Researcher: The starting design is an 87-residue minibinder against a protein adenylyltransferase from Methanosarcina. How does it sit?

Target sequence: MKEIIGIFGSYARGEEKEGSDIDVLVRFGEGASLFELVGLGDYLEDLFGISVDVVSERALHPMMKDDVLRELVPV

Starting binder: PSRSMRKQLYKLALVLLQRTPSKRIAMKIANAVIKLAKMVDPGLAKRVEKIKKKLDKIPDTPKGKKKIRKVIKEIIKVKKKLINLLN

Predicted complex (target, then binder):
């Protein structure tokens, strides 16, 4: 099961500029593949017409995790 | 996309709309809301289209910023109804 957790980065901070990516944090269930991550990113980019960067919660580096969670705006 | 995913996409679009007052970005997000609404309720999609046309007519100037924010809130109100339809 895929779950969109929220946004982080410049859009979450209100600092986005032209060309900024929407940084989206997601949780994938067991058995999820890289293709599902890429597919979600492509779908979101087509839907919004804005560049989207999808980051899996599981792939989030521990050293970055605190910073991401601090600025996270949940959906 | 599944019913659950559509609901999450609406929520994502509305979080973005609430956090970015840029007219250019709001227009793009409104387009996304229209696409998503057409899958569930074409009548609500038409309502967002009308609101988007209103937004497009407001100049992106300091004087127009309050009006832009008010129109963005109209789109957000339609969203609550769409999310309830997906429950």
């Amino acid at each position: 099961m895929k779950e969109i957790i929220g946004i982080f980065g410049s859009y979450a901070r209100g600092e986005e500029k032209e060309g900024s990516d929407i940084d989206v944090l997601v949780r994938f269930g067991e058995g999820a593949s890289l293709f599902e991550l890429v597919g979600l990113g492509d779908y979101l980019e087509d839907l919004f017409g804005i560049s989207v960067d999808v980051v899996s919660e599981r792939a989030l580096h521990p050293m970055m995790k605190d910073d991401v969670l601090r600025e996270l705006v949940p959906v | 996309p599944s019913r659950s995913m559509r609901k999450q996409l609406y929520k994502l679009a509305l979080v973005l709309l609430q956090r970015t007052p840029s007219k250019r970005i709001a227009m793009k997000i409104a387009n996304a809301v229209i696409k998503l609404a057409k899958m569930v309720d074409p009548g609500l999609a038409k309502r967002v289209e009308k609101i988007k046309k209103k937004l497009d007519k407001i100049p992106d100037t300091p004087k127009g910023k309050k009006k832009i924010r008010k129109v963005i809130k109209e789109i957000i109100k339609v969203k609550k109804k769409l999310i309830n339809l997906l429950n």

Modeller: Two helices form most of the interface. On binder helix 1, L9, L12, V15 and L16 cover a hydrophobic target surface that includes I7, I22, L47, F48 and V75. On helix 2, A32 and L36 lie against target L47. Binder Q8, R19, K28 and K35 hydrogen-bond to the target backbone. All structures and binding outcomes here are computed, not measured.

Researcher: With that as the working design, what do L16I in helix 1 and L36E in helix 2 do?

Modeller: The pair scores far below the start. L16 touched target I7, Y11, I22 and F48, and L36 touched target L47; the variant has no reliable placement. A carboxylate beside that leucine may be costly, but the two effects cannot be separated here.

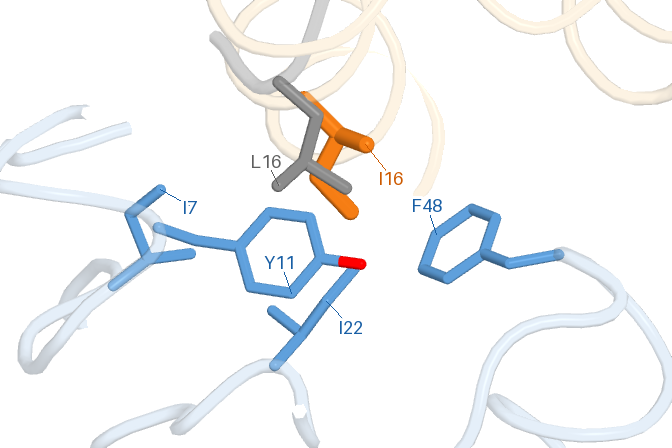
Binder L16I, with the old side chain gray, the new one orange, and target I7, Y11, I22 and F48 blue. Dashes in these pictures mark polar contacts in a single prediction; some don't hold up in repeat predictions, and the text doesn't count them.

Researcher: What about V15K, L16M and L36Y?

Modeller: They are predicted to impair binding severely, leaving the bound arrangement uncertain. V15 sat among target I7, V73 and V75, which offer little to a charged lysine. The reshaped side chains at binder positions 16 and 36 could also contribute.

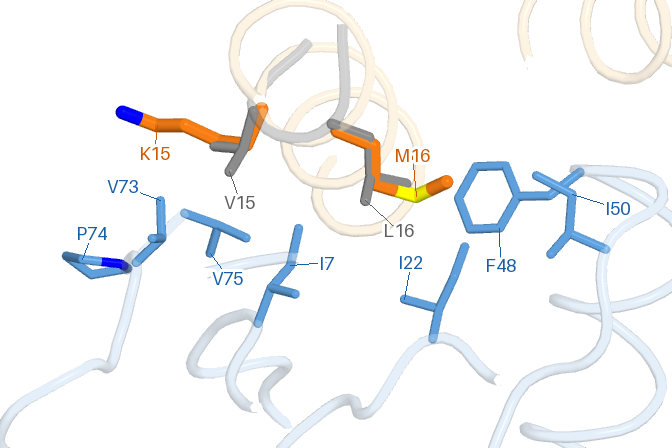
Binder L16M and V15K, with target I7, I22, F48, V73 and V75.

Researcher: And Q8M, L12R and A13K, all in helix 1?

Modeller: That is a far poorer predicted binder, with no dependable pose. Methionine cannot reproduce Q8's hydrogen bond to the backbone of target I4. L12 and A13 both met target F48, so two positive charges there probably suit the surface badly.

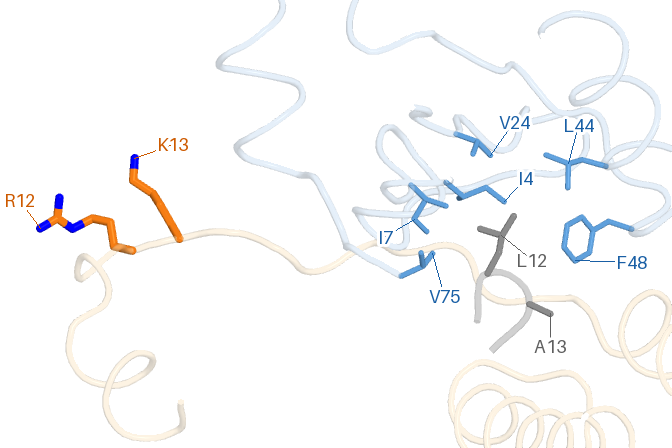
Binder L12R and A13K laid onto the earlier pose, with target I4, L44, F48 and V75.

Researcher: How do L9I, A13Q and K28N fare?

Modeller: They are computed to be strongly unfavorable. I9 keeps target Y43 but trades L47 for L44, and Q13 still meets target F48. N28 also touches F48, giving up lysine's contact with target I50 and its hydrogen bond to the G49 backbone. Elsewhere, binder L16 loses target I7 and Y11, and T20 loses its bond to target E16. A few new contacts apparently fail to compensate.

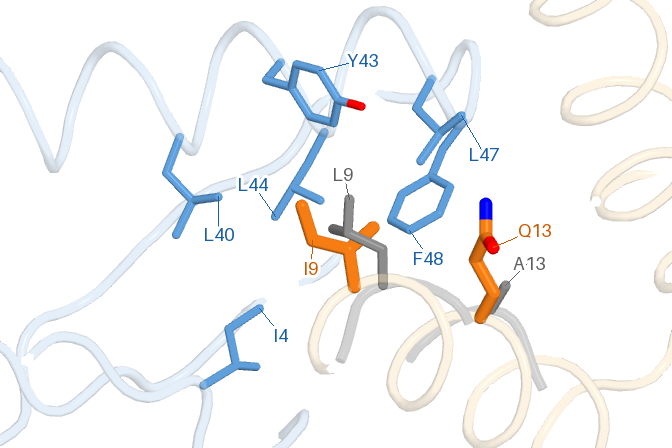
Binder L9I and A13Q, with target Y43, L44, L47 and F48.

Researcher: What happens with M5F, L9F and K35N?

Modeller: This scores below the working design. F5 touches only target K2, as methionine did, while F9 adds target I4, L40 and L44 to leucine's contacts. The shorter N35 loses target L47 and the hydrogen bond to the D46 backbone, which may outweigh the extra packing.

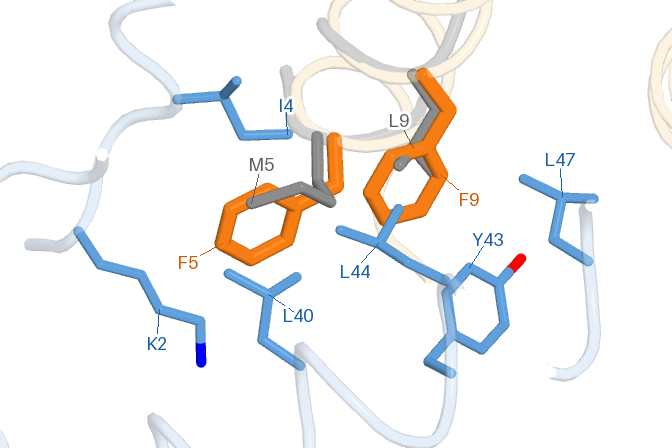
Binder L9F and M5F, with target K2, I4, L40, Y43, L44 and L47.

Researcher: What of V15G with T20H, in the loop after helix 1?

Modeller: The combination is predicted to be very damaging, and no trustworthy complex emerges. Glycine removes the side chain that met target I7, V73 and V75, and tends to loosen helices. Histidine may also fail to preserve T20's hydrogen bond to target E16.

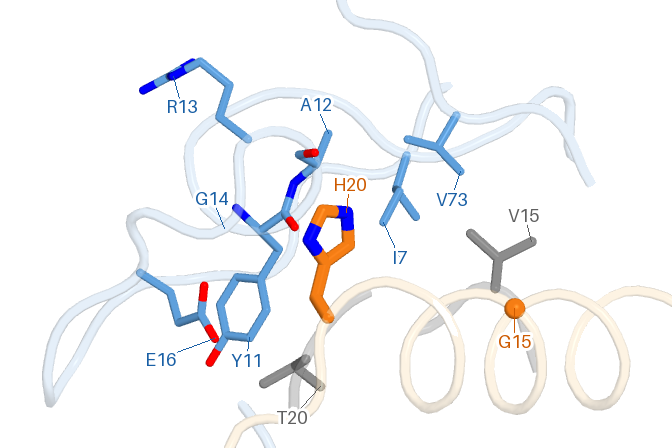
Binder T20H and V15G, with target I7, Y11, E16 and V73.

Researcher: And M5F, T20N and L85E?

Modeller: These are predicted to improve binding, and all three enter the working design. F5 now reaches beyond target K2 to I4, L40 and Y43, a patch well suited to an aromatic ring. In the earlier design with F5, F9 may have taken that space. N20 keeps the hydrogen bond to target E16 and rests against it and Y11. Position 85, in helix 4, has no lasting target contact before or after. Binder L12 loses target L44, and I25 loses target I50. The gain plausibly comes from positions 5 and 20, though neither is isolated.

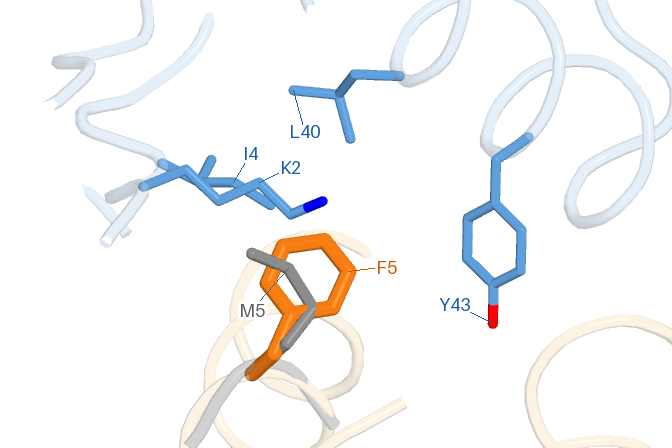
Binder M5F, with target K2, I4, L40 and Y43.

Researcher: From there, what do R19V, N20R and A32F give?

Modeller: A much poorer predicted binder. V19 touches target I7 and V73 but cannot make arginine's hydrogen bond to the target A12 backbone. R20 loses target Y11 and E16. F32 meets the same target L47 and F48 as alanine, while binder K35 and L36 come away from L47, suggesting that the ring wedges helix 2 outward.

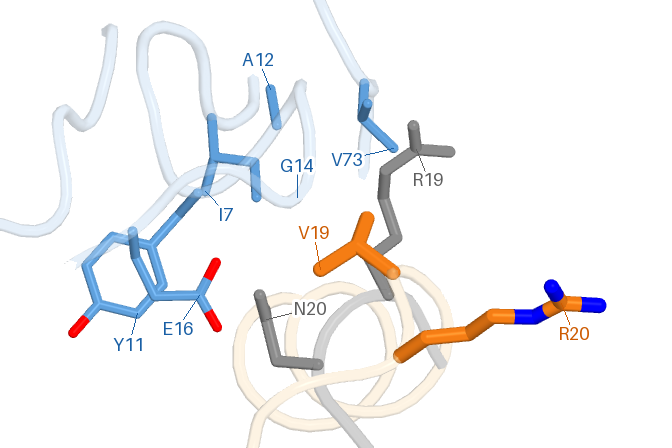
Binder R19V and N20R, with target I7, Y11, A12, E16 and V73.

Researcher: How about Q8H, A13V and V15W in helix 1?

Modeller: The design scores far below the working one and cannot be placed reliably. Tryptophan may be too large for V15's site among target I7, V73 and V75, and histidine may miss Q8's bond to the target I4 backbone. A13 only grazed target F48.

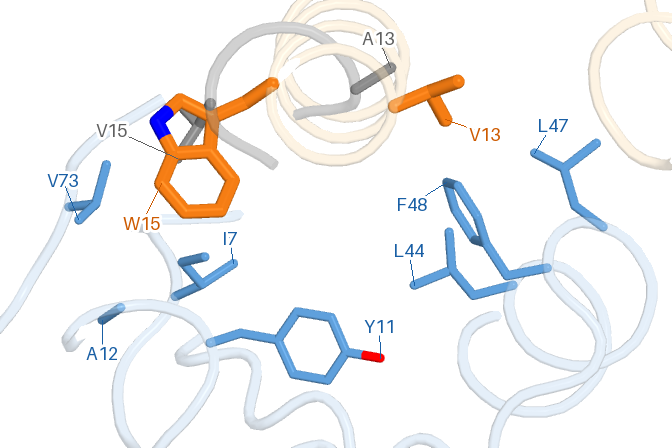
Binder V15W and A13V, with target I7, Y11, F48 and V73.

Researcher: What follows from P1K, F5M and K28R?

Modeller: Together they are computed to be highly unfavorable, with no settled pose. P1 only brushed target Y43. Restoring methionine removes the ring that reached target I4, L40 and Y43. Arginine keeps K28's charge, but perhaps not its geometry at target G49.

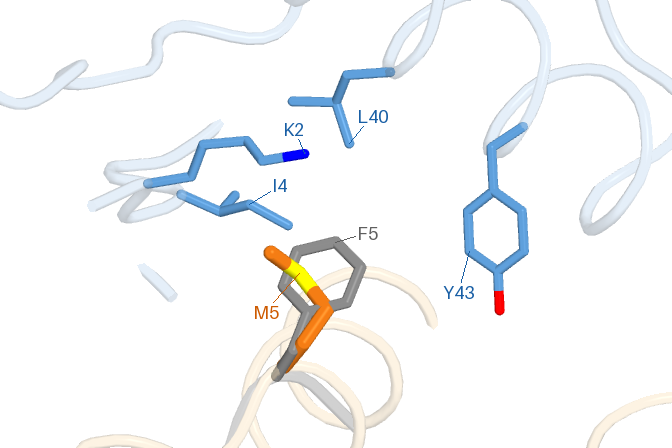
Binder F5M, with target K2, I4, L40 and Y43.

Researcher: And S22N in the binder's loop, with E49K in helix 3?

Modeller: They are predicted to impair binding greatly, and the docking becomes uncertain. Neither original residue holds a consistent target contact in the working design, so the contacts do not explain this result.

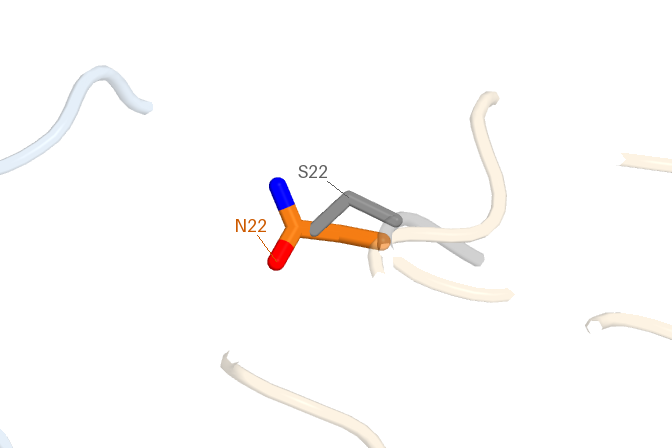
Binder S22N laid onto the earlier pose, with no target residue close enough to draw.

Researcher: What about R24Y, K28E and L36A along helix 2?

Modeller: This is a far poorer predicted binder, lacking a credible pose. R24 hardly reached target E18, so the other changes seem likelier causes. Glutamate cannot donate K28's hydrogen bond to target G49, and alanine offers target L47 much less surface than leucine.

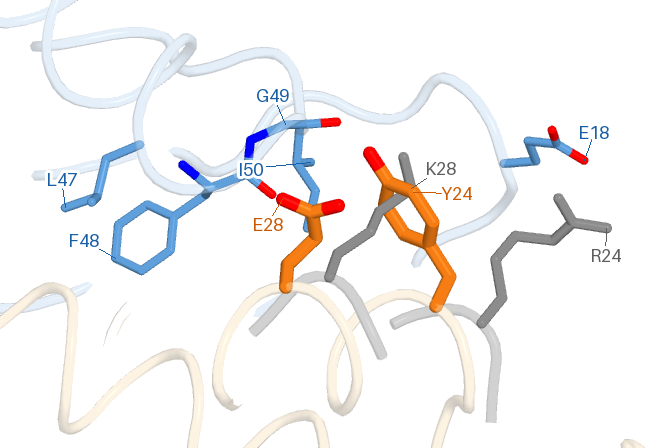
Binder R24Y and K28E laid onto the earlier pose, with target E18, G49 and I50.

Researcher: How do R19E, I25V and A32P compare?

Modeller: They score far below the working design, with the complex unresolved. Glutamate cannot replace R19 as a donor to the target A12 backbone, and valine shortens a side chain that met target Y11 and E16. Proline probably disrupts helix 2 where it faces target L47 and F48.

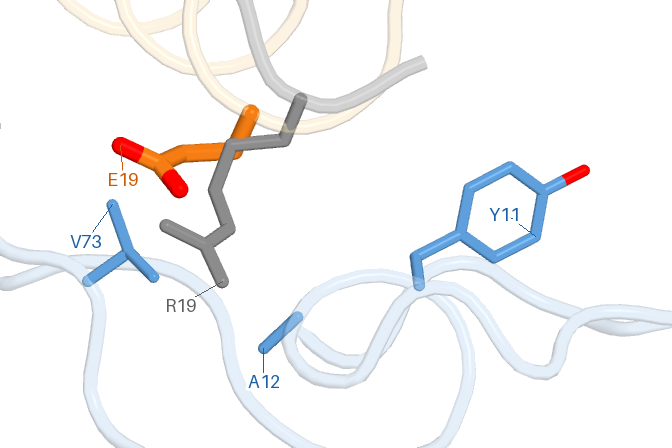
Binder R19E, with target Y11, A12 and V73.

Researcher: And V15I, N20L and A32M?

Modeller: That set is predicted to be severely damaging, and its new contacts cannot be trusted. Leucine lacks the amide with which N20 bonded to target E16. The other replacements add bulk where V15 met target I7, V73 and V75 and A32 met target L47 and F48, possibly crowding both sites.

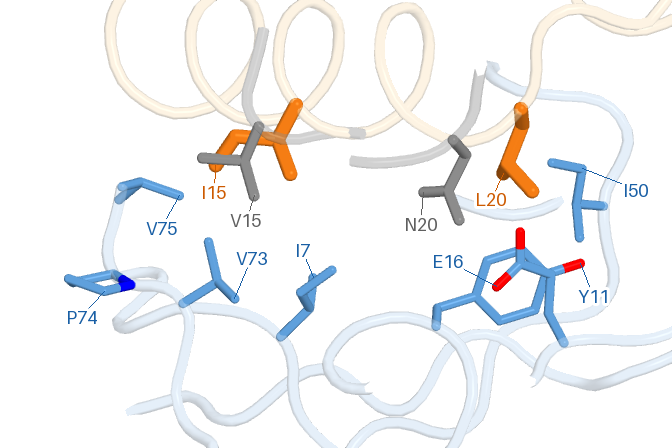
Binder V15I and N20L, with target I7, Y11, E16, V73 and V75.

Researcher: What do P1A, L9M and A13R do?

Modeller: They are computed to be very unfavorable, without a convincing bound arrangement. P1 made little contact, but L9 lay against target Y43 and L47, where flexible methionine may fit less well. Arginine at binder position 13 could also force bulk and charge toward target F48.

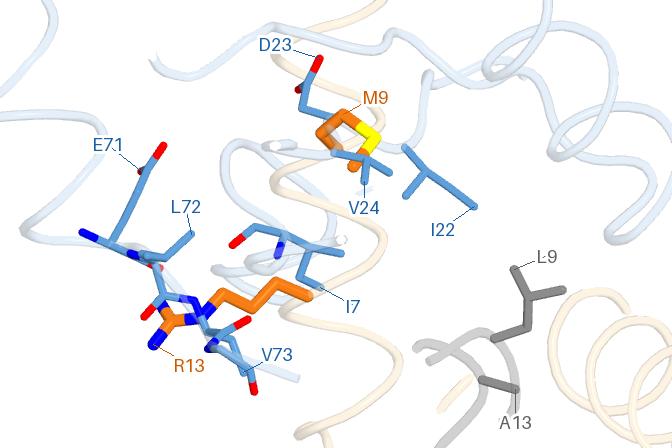
Binder L9M and A13R laid onto the earlier pose, with target I7, I22, V24 and V73.

Researcher: What is predicted for L12N, A13I and K28L?

Modeller: A much poorer predicted binder, with no clear placement. Asparagine puts a polar group where L12 covered target F48 and V75, and isoleucine enlarges its neighbor. Leucine at binder position 28 cannot hydrogen-bond to target G49 through its side chain. Any of these could contribute.

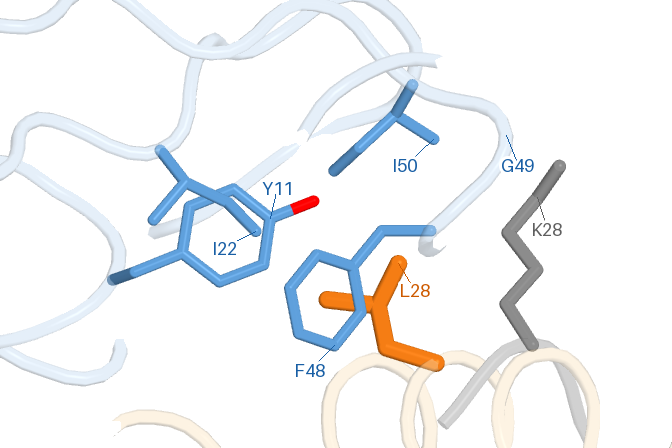
Binder K28L, with target F48, G49 and I50.

Researcher: And R24G, K28Q and A32M?

Modeller: These are predicted to impair binding heavily, leaving the pose in doubt. Glycine may weaken helix 2, glutamine may fall short of K28's partner, target G49, and methionine may overfill A32's space against target L47 and F48.

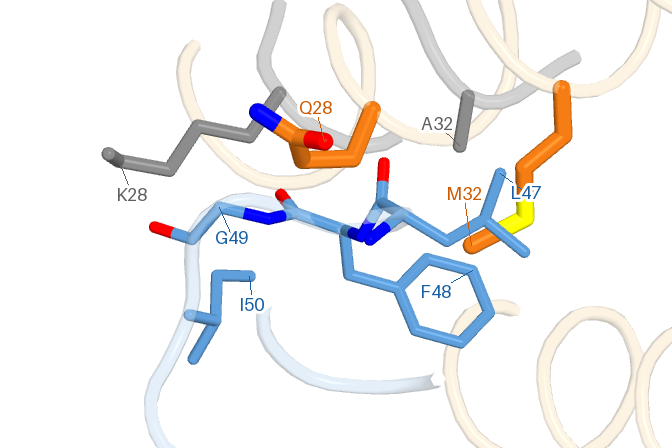
Binder K28Q and A32M laid onto the earlier pose, with target L47, F48, G49 and I50.

Researcher: What about L16I in helix 1 with V33I in helix 2?

Modeller: The pair is predicted to be strongly advantageous, and both are carried forward. In the working design L16 touched target I22 and F48; I16 touches target I7 and I22. Binder L12 gains target I4, although N20 loses its hydrogen bond to target E16. Neither valine nor isoleucine at position 33 holds a target contact, so any effect there is probably through the binder's own packing. The branched I16 may seat helix 1 better, but the credit cannot be divided. Its earlier pairing with L36E scored far below the start, which suggests that L36E or the different background was responsible.

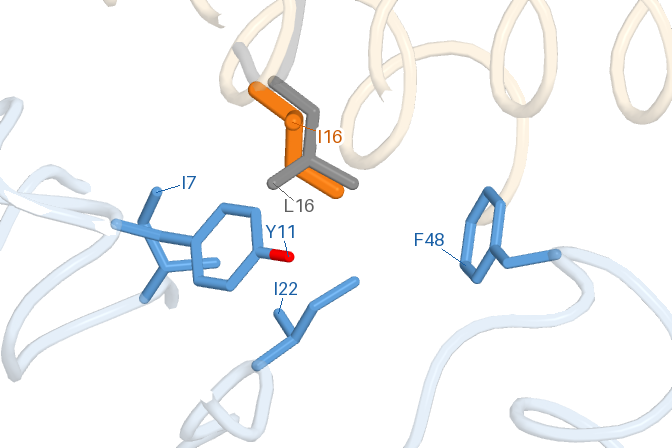
Binder L16I, with target I7, Y11, I22 and F48.

Researcher: Which design is best overall?

Modeller: That one, carrying M5F, L16I, T20N, V33I and L85E. It scores far above the start, and its interface is confidently predicted.

Final binder: PSRSFRKQLYKLALVILQRNPSKRIAMKIANAIIKLAKMVDPGLAKRVEKIKKKLDKIPDTPKGKKKIRKVIKEIIKVKKKLINELN

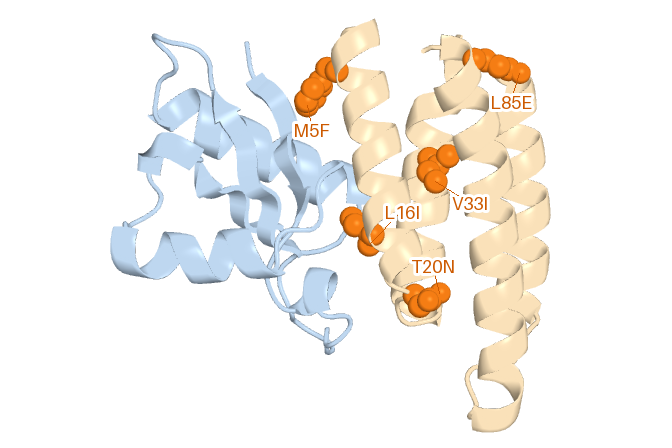
The final complex, with the target pale blue, the binder pale orange, and side chains that differ from the start as orange spheres.

Researcher: What does this target want from a binder?

Modeller: The predictions favor a closely fitted hydrophobic face. On helix 1, that means an aromatic F5 against target I4, L40 and Y43, followed by aliphatic side chains: L9 on target Y43 and L47, L12 on target I4, L44, F48 and V75, V15 on target I7, V73 and V75, and I16 on target I7 and I22. On helix 2, I25 meets target Y11 and I50, while I29, a small A32 and L36 cover target L47 and F48.

Around that face, they favor hydrogen bonds to the target backbone: binder Q8 to K2 and I4, binder R19 to A12, binder K28 to G49, and binder K35 to D46 and L47. The binder's loop reaches target E16 through the backbone of S22.

They disfavor designs that put charge into the hydrophobic face, enlarge binder positions 13, 15 or 32, replace those hydrogen-bonding side chains, or put glycine or proline in the contact helices. Because the replacements came in groups, these preferences remain inferences.